# Nanobody mutations against a MurR/RpiR family regulator

The target is a DNA-binding MurR/RpiR family transcriptional regulator.

Target sequence: MLPFSSPQTSPSIRDLKQLIAERRIDFPALPEKAMRLLLSQPEIIAFGTLQSVARSCGVSGTTIMRLASRSGYSSFKEMKGAFRQYLISVARMNQ

Starting nanobody, numbered sequentially: DVQLQASGGGSVQAGGSLRLSCVASQNISALLSLGWYRQVPGSQRERVALIFEDFILYAGSVEGRFTISRDNAKNSIYLQMNNLKPEDSAVYYCRAYTRGPYWGQGTQVTVSS

Here is the predicted structure of the unmutated complex.
């Protein structure tokens, strides 16, 4: 596991994926389904709202908020920002 | 809020080309992102190409063969598809984001071997 670059930095999506792979974080079925979709299509949350993300994932807004909390984010906005940075990183590797 | 009209699909032999078009009802320069997605029955829609900010992102399976572009004056985005393969057969949807996603109605692309 690579350490975070600085204290107080939001968990990166790459770090989160690693924690999931190492089984250090797991999710109930509905948040897990939502996380799978968001990892495959981060633009859904990067350019979405809480309501539009919930609709896209087929879950409630409360489930999205539980996903954020369980992933180590203090807010939807923080999780959205992390996914936006992830999308940018993927796009840079694709160029 | 944003209406998208997709066109340009059709049938083509493997190795051929098609150009998809999507016309937006509003100024596309104000949108957060623009993209093309495709779907085969029974599967989830997959991202083919996405424009956002100064970035363009392609699915690995289409990189080098497909090109997304935009024409702000015509409120249009395009997908130029070259060297088409049977596995590219799908319904292609354009999408725009502003305050959430807006989808076009889809256009069928069928590639025969």
């Amino acid at each position: 596991m690579l350490p975070f670059s600085s204290p107080q930095t939001s968990p990166s999506i790459r770090d989160l994926k690693q924690l999931i792979a190492e089984r250090r974080i797991d999710f109930p079925a509905l948040p897990e389904k939502a996380m799978r979709l968001l990892l495959s299509q981060p633009e859904i949350i990067a350019f979405g709202t809480l309501q539009s993300v919930a609709r896209s994932c087929g879950v409630s807004g409360t489930t999205i908020m539980r996903l954020a909390s369980r992933s180590g984010y203090s807010s939807f906005k923080e999780m959205k920002g992390a996914f936006r940075q992830y999308l940018i990183s993927v796009a840079r590797m694709n160029q | 809020d944003v209406q998208l009209q997709a066109s340009g699909g059709g049938s083509v032999q493997a190795g051929g080309s098609l150009r998809l078009s999507c016309v937006a009802s509003q100024n596309i320069s104000a949108l957060l992102s623009l993209g093309w997605y495709r779907q085969v029955p029974g599967s989830q829609r997959e991202r083919v190409a996405l424009i956002f900010e100064d970035f363009i992102l392609y699915a690995g399976s289409v990189e080098g063969r497909f090109t997304i572009s935009r024409d702000n004056a015509k409120n249009s985005i395009y997908l130029q598809m070259n060297n088409l393969k049977p596995e590219d057969s799908a319904v292609y949807y354009c999408r725009a984001y502003t305050r959430g996603p807006y989808w076009g109605q889809g256009t069928q692309v069928t590639v025969s071997s």

All structures and effects on binding here come from computation, not experiment.

## G100Q

Q: Should I expect G100Q to leave predicted binding intact, or change it?

A: Leave it intact. In the binder's CDR3, glycine and glutamine alike only graze target F47 and S52, so the amide seems to add little. The starting design remains the template, the best design so far.

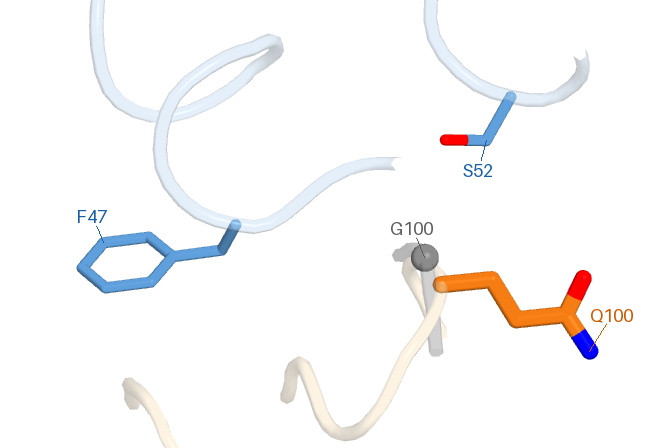
G100Q near target F47 and S52, with the old side chain gray, the new one orange and target residues blue. These views use one predicted model apiece and draw its polar contacts as dashes; the discussion ignores those that don't recur across predictions.

## Y97V

Q: Would you expect Y97V to loosen the binder's modelled hold?

A: Yes, it loosens greatly. The CDR3 tyrosine rests against target E43, I44 and F47, whereas the valine variant cannot be placed reliably. Lost ring contacts may contribute.

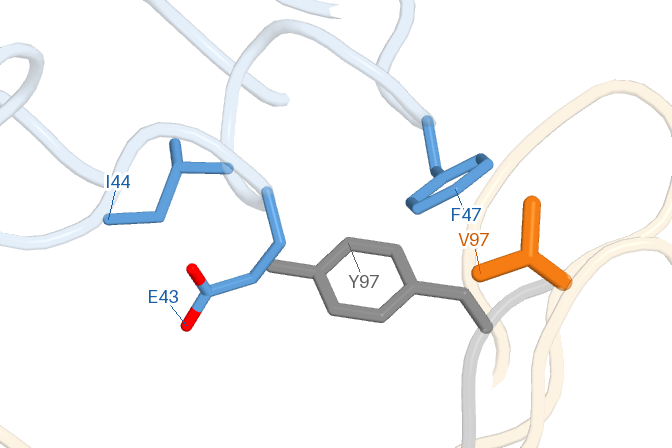
Y97V with target E43, I44 and F47.

## L57Y

Q: Does L57Y hurt predicted binding?

A: Yes, badly. The CDR2 leucine lies against V90 and N94 on a target helix. Tyrosine yields no dependable complex, perhaps because its rigid ring is too bulky here.

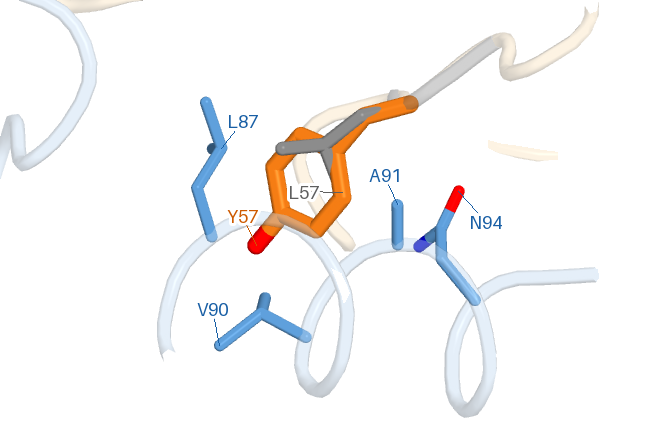
L57Y overlaid on the template's pose, with target L87, V90, A91 and N94.

## F52L

Q: Tell me whether the F52L variant gains or loses predicted affinity.

A: It loses a great deal. This CDR2 phenylalanine fits against a hydrophobic patch of target F47, L87, I88 and A91. Leucine leaves the binding mode uncertain and probably cannot cover the patch as a flat ring does.

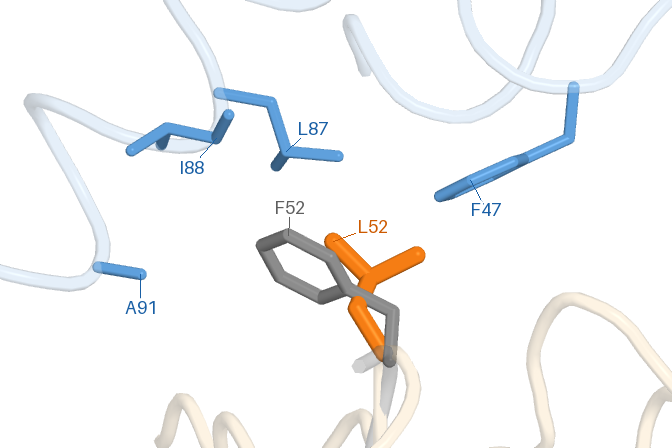
F52L overlaid on the template's pose, with target F47, L87, I88 and A91.

## Y97R

Q: Should I expect Y97R to preserve modelled binding, or change it?

A: Change it, much for the worse. Tyrosine's contacts with target E43, I44 and F47 give way to an unreliable pose. Although E43 is acidic, a long, charged side chain seems ill suited to its nonpolar neighbours.

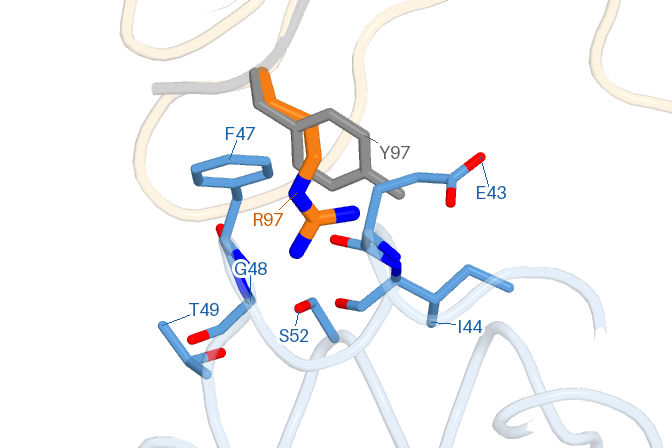
Y97R overlaid on the template's pose, with target E43, I44 and F47.

## L32D

Q: Would you expect L32D to loosen the predicted hold?

A: No, it tightens it. Both leucine and aspartate at this CDR1 position lean on target F47, so that contact does not explain the gain. L32D is carried forward as the new template.

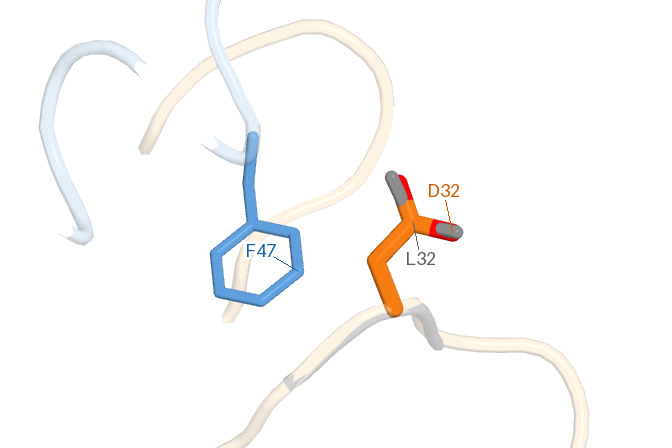
L32D beside target F47.

## R99G

Q: Does R99G hurt computed binding?

A: No, it is essentially unchanged. The CDR3 arginine only brushes target F47 and T49, and glycine brushes T49 alone, suggesting that the side chain contributes little. The template's backbone hydrogen bond between binder G100 and target F47 disappears without evident cost. R99 stays.

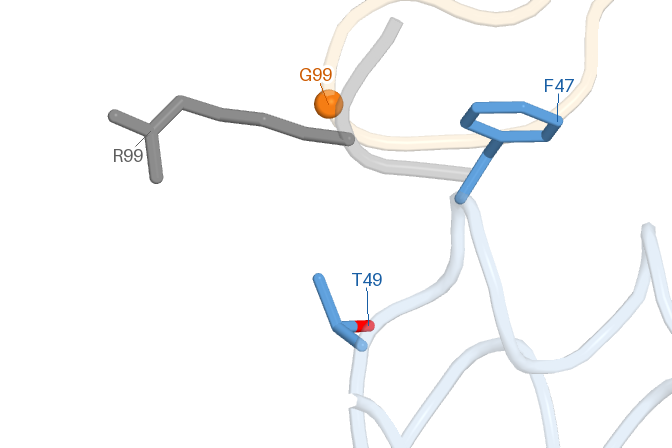
R99G near target F47 and T49.

## G100D

Q: Tell me whether the G100D variant gains or loses modelled affinity.

A: It loses affinity. Aspartate forms a salt bridge with target R55 but gives up glycine's backbone hydrogen bond to target F47. The ion pair may not repay the cost of fitting a side chain into this loop.

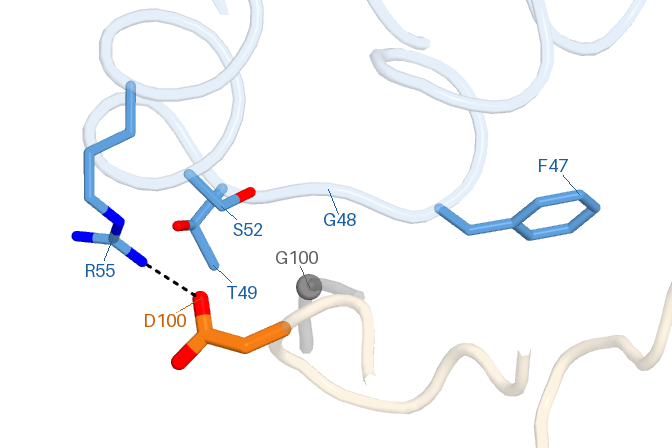
G100D with target F47, S52 and R55.

## G100A

Q: Should I expect G100A to leave predicted binding intact, or change it?

A: Change it, for the worse. Alanine loses the backbone bond to target F47 and only skims F47 and S52. Glycine's flexibility may suit this template, although glutamine is tolerated in the starting design, where that bond is absent.

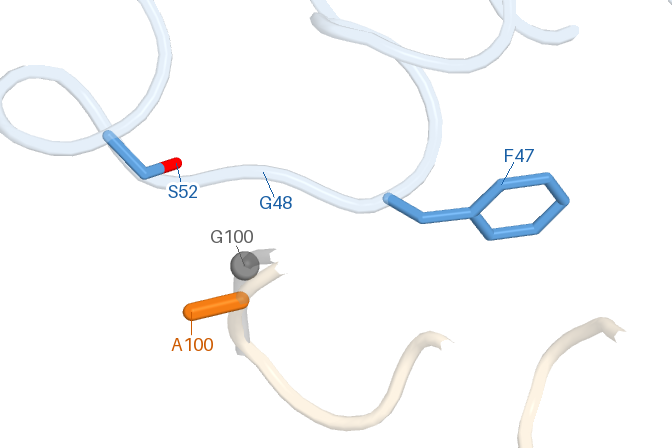
G100A with target F47, G48 and S52.

## L57I

Q: Would you expect L57I to loosen the modelled hold?

A: No, the hold is about the same. Leucine meets target V90 and N94, while isoleucine meets L87, V90 and A91. Binder F55 also loses contact with target R92. The changes appear to balance, and the template keeps leucine.

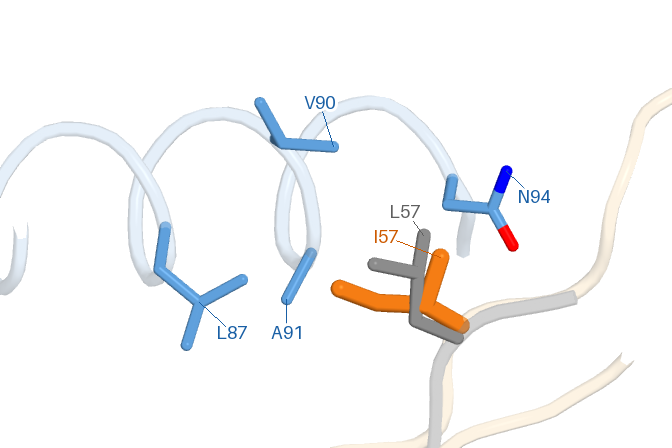
L57I with target L87, V90, A91 and N94.

## F52W

Q: Does F52W hurt predicted binding?

A: Yes, severely. Phenylalanine nestles against target F47, L87, I88 and A91, but tryptophan gives no trustworthy pose. With leucine also disfavored, the patch seems to select for size and shape as well as hydrophobicity.

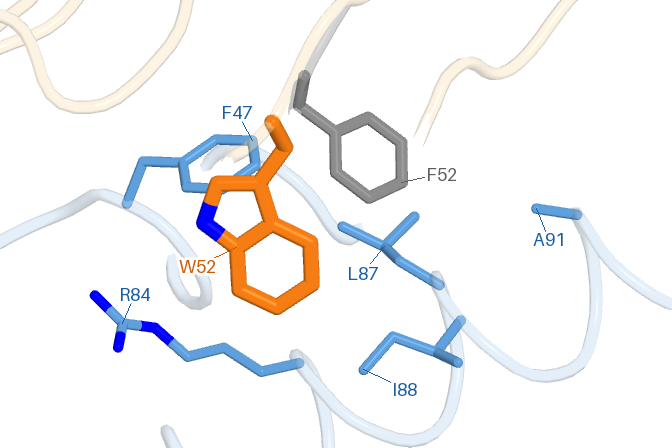
F52W with target F47, L87, I88 and A91.

## I56S

Q: Tell me whether the I56S variant gains or loses computed affinity.

A: It loses heavily. In the template, this CDR2 isoleucine hydrogen-bonds to target Q95 through its backbone, and with serine no convincing complex emerges. Serine could make the same bond, so the contacts leave the loss unexplained. Isoleucine may help support the loop.

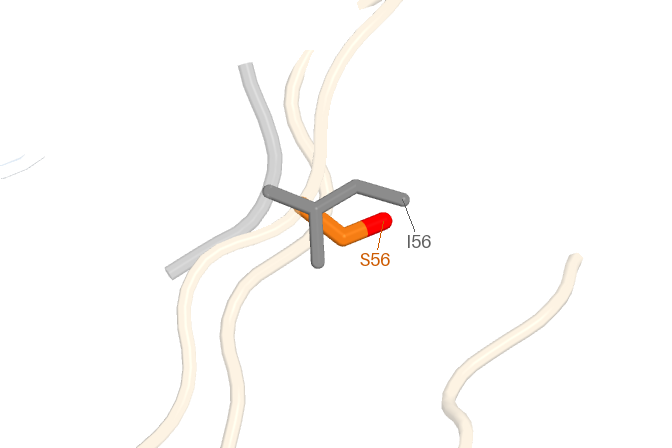
I56S overlaid on the template's pose, with no target residue close enough to show.

## Y97R with L32D

Q: Should I expect Y97R to leave predicted binding intact on the L32D template, or change it?

A: Change it, again much for the worse. Replacing the ring that meets target E43, I44 and F47 leaves the pose unresolved, so arginine appears unsuitable in either background.

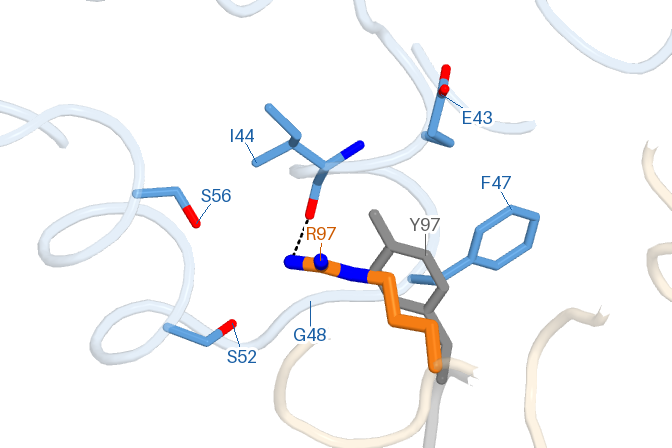
Y97R with target E43, I44, F47 and G48.

## Y97T

Q: Would you expect Y97T to loosen the predicted hold?

A: No, it holds about as well. Threonine keeps contact with target F47 while giving up E43 and I44, so a ring is evidently not essential. The contacts do not explain why similarly sized valine fares so poorly, though that variant lacks L32D. The template retains tyrosine.

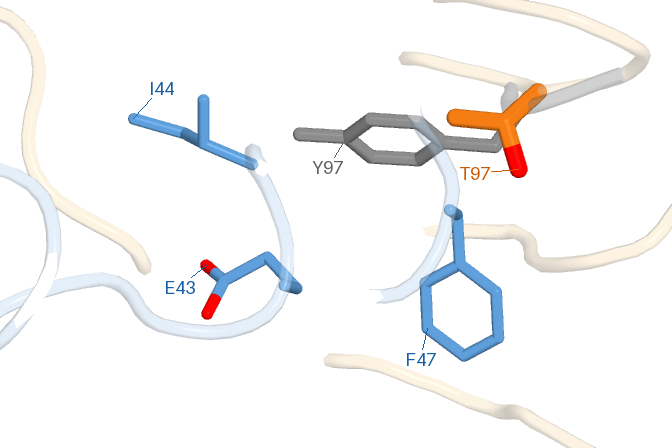
Y97T with target E43, I44 and F47.

## Y97K

Q: Does Y97K hurt modelled binding?

A: Yes, greatly. Where tyrosine sits against target E43, I44 and F47, lysine produces no credible arrangement. Together with arginine, this suggests that the site tolerates long, positive side chains poorly.

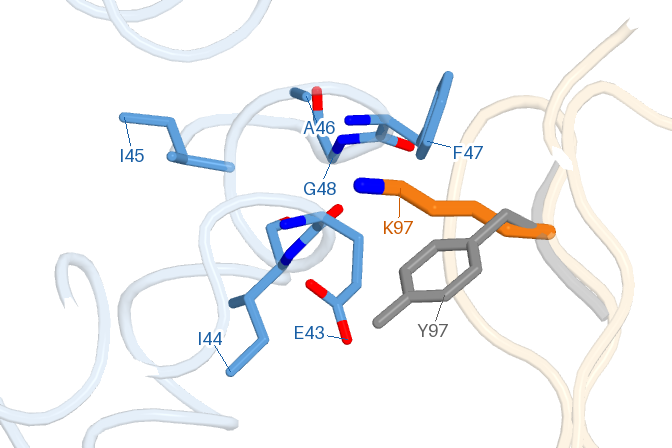
Y97K overlaid on the template's pose, with target E43, I44 and F47.

## R99T

Q: Tell me whether the R99T variant gains or loses predicted affinity.

A: It loses affinity. Like arginine, threonine scarcely reaches target F47 and T49. However, binder Y97 loses contact with target I44, and binder G100 loses its backbone bond to F47. Since R99G sheds that bond harmlessly, a wider disturbance of CDR3 by the branched side chain is a likelier cause.

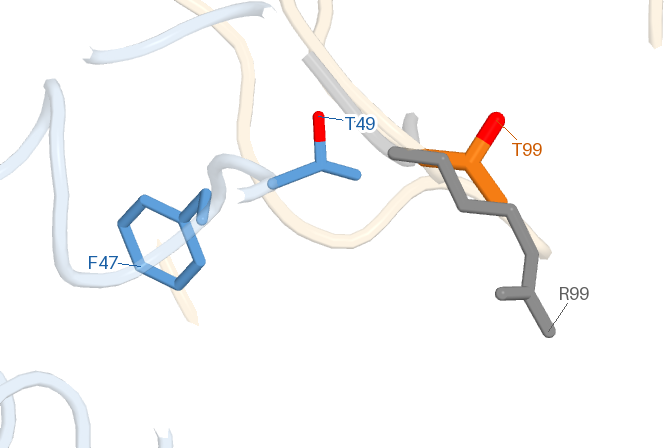
R99T near target F47 and T49.

## Y97F

Q: Should I expect Y97F to leave predicted binding intact, or change it?

A: Change it, for the better. Phenylalanine keeps the ring's contacts with target E43, I44 and F47. Binder R95 gains a hydrogen bond to target Q41 and regains the starting design's salt bridge with E43, while binder L57 picks up target A91. Binder Y37 stops packing against E43 but still hydrogen-bonds to it. Removing the hydroxyl may let these neighbours settle more favorably. Y97F joins the template.

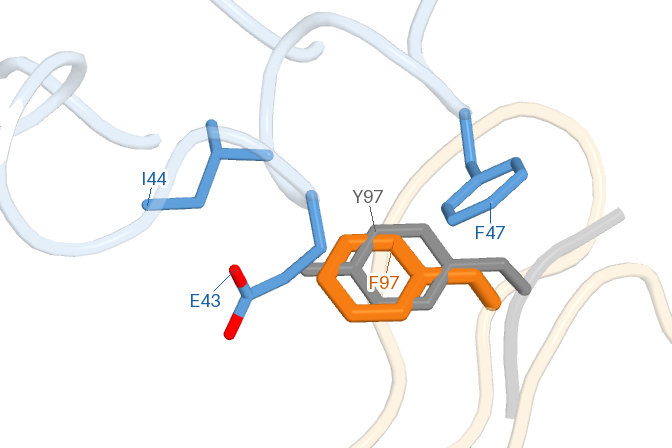
Y97F with target E43, I44 and F47.

## The resulting design

The best design overall is L32D/Y97F. It is predicted to bind far better than the starting nanobody, with moderate confidence in the modelled interface.

Final sequence: DVQLQASGGGSVQAGGSLRLSCVASQNISALDSLGWYRQVPGSQRERVALIFEDFILYAGSVEGRFTISRDNAKNSIYLQMNNLKPEDSAVYYCRAFTRGPYWGQGTQVTVSS

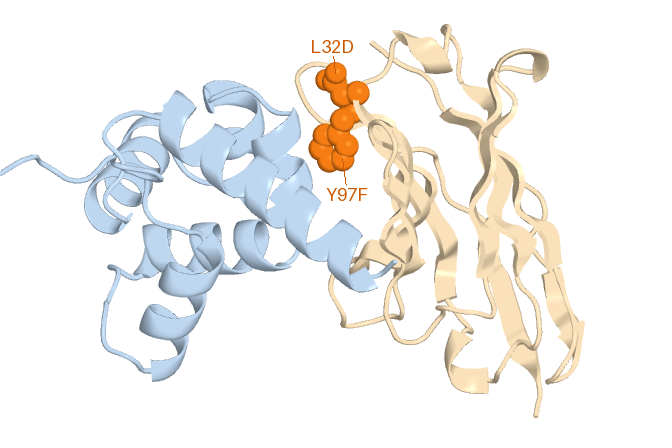
The whole final complex, with the target pale blue, the binder pale orange and the side chains that differ from the start as orange spheres.

## What this target wants from a binder

The predictions favor nonpolar cover for target F47, I44 and the helix face spanning L87 to A91. Binder position 52 does best with phenylalanine, over both leucine and tryptophan. Position 97 also prefers phenylalanine, with tyrosine and threonine acceptable. Position 57 suits leucine or isoleucine. Aspartate is favored over leucine at 32 and isoleucine over serine at 56, for reasons the contacts do not reveal.

In the model, target E43 is the polar hub, engaging binder Y37, R47 and R95. Binder E53 pairs with target R84, and binder L50 and F55 add hydrophobic contacts. None of these binder positions is mutated here, so their importance is inferred from the structure alone.

Beyond keeping those features, the predictions favor avoiding arginine, lysine and valine at binder position 97, tyrosine at 57 and threonine at 99. With L32D present, glycine at 100 is preferred to alanine or aspartate, even though aspartate offers a new salt bridge.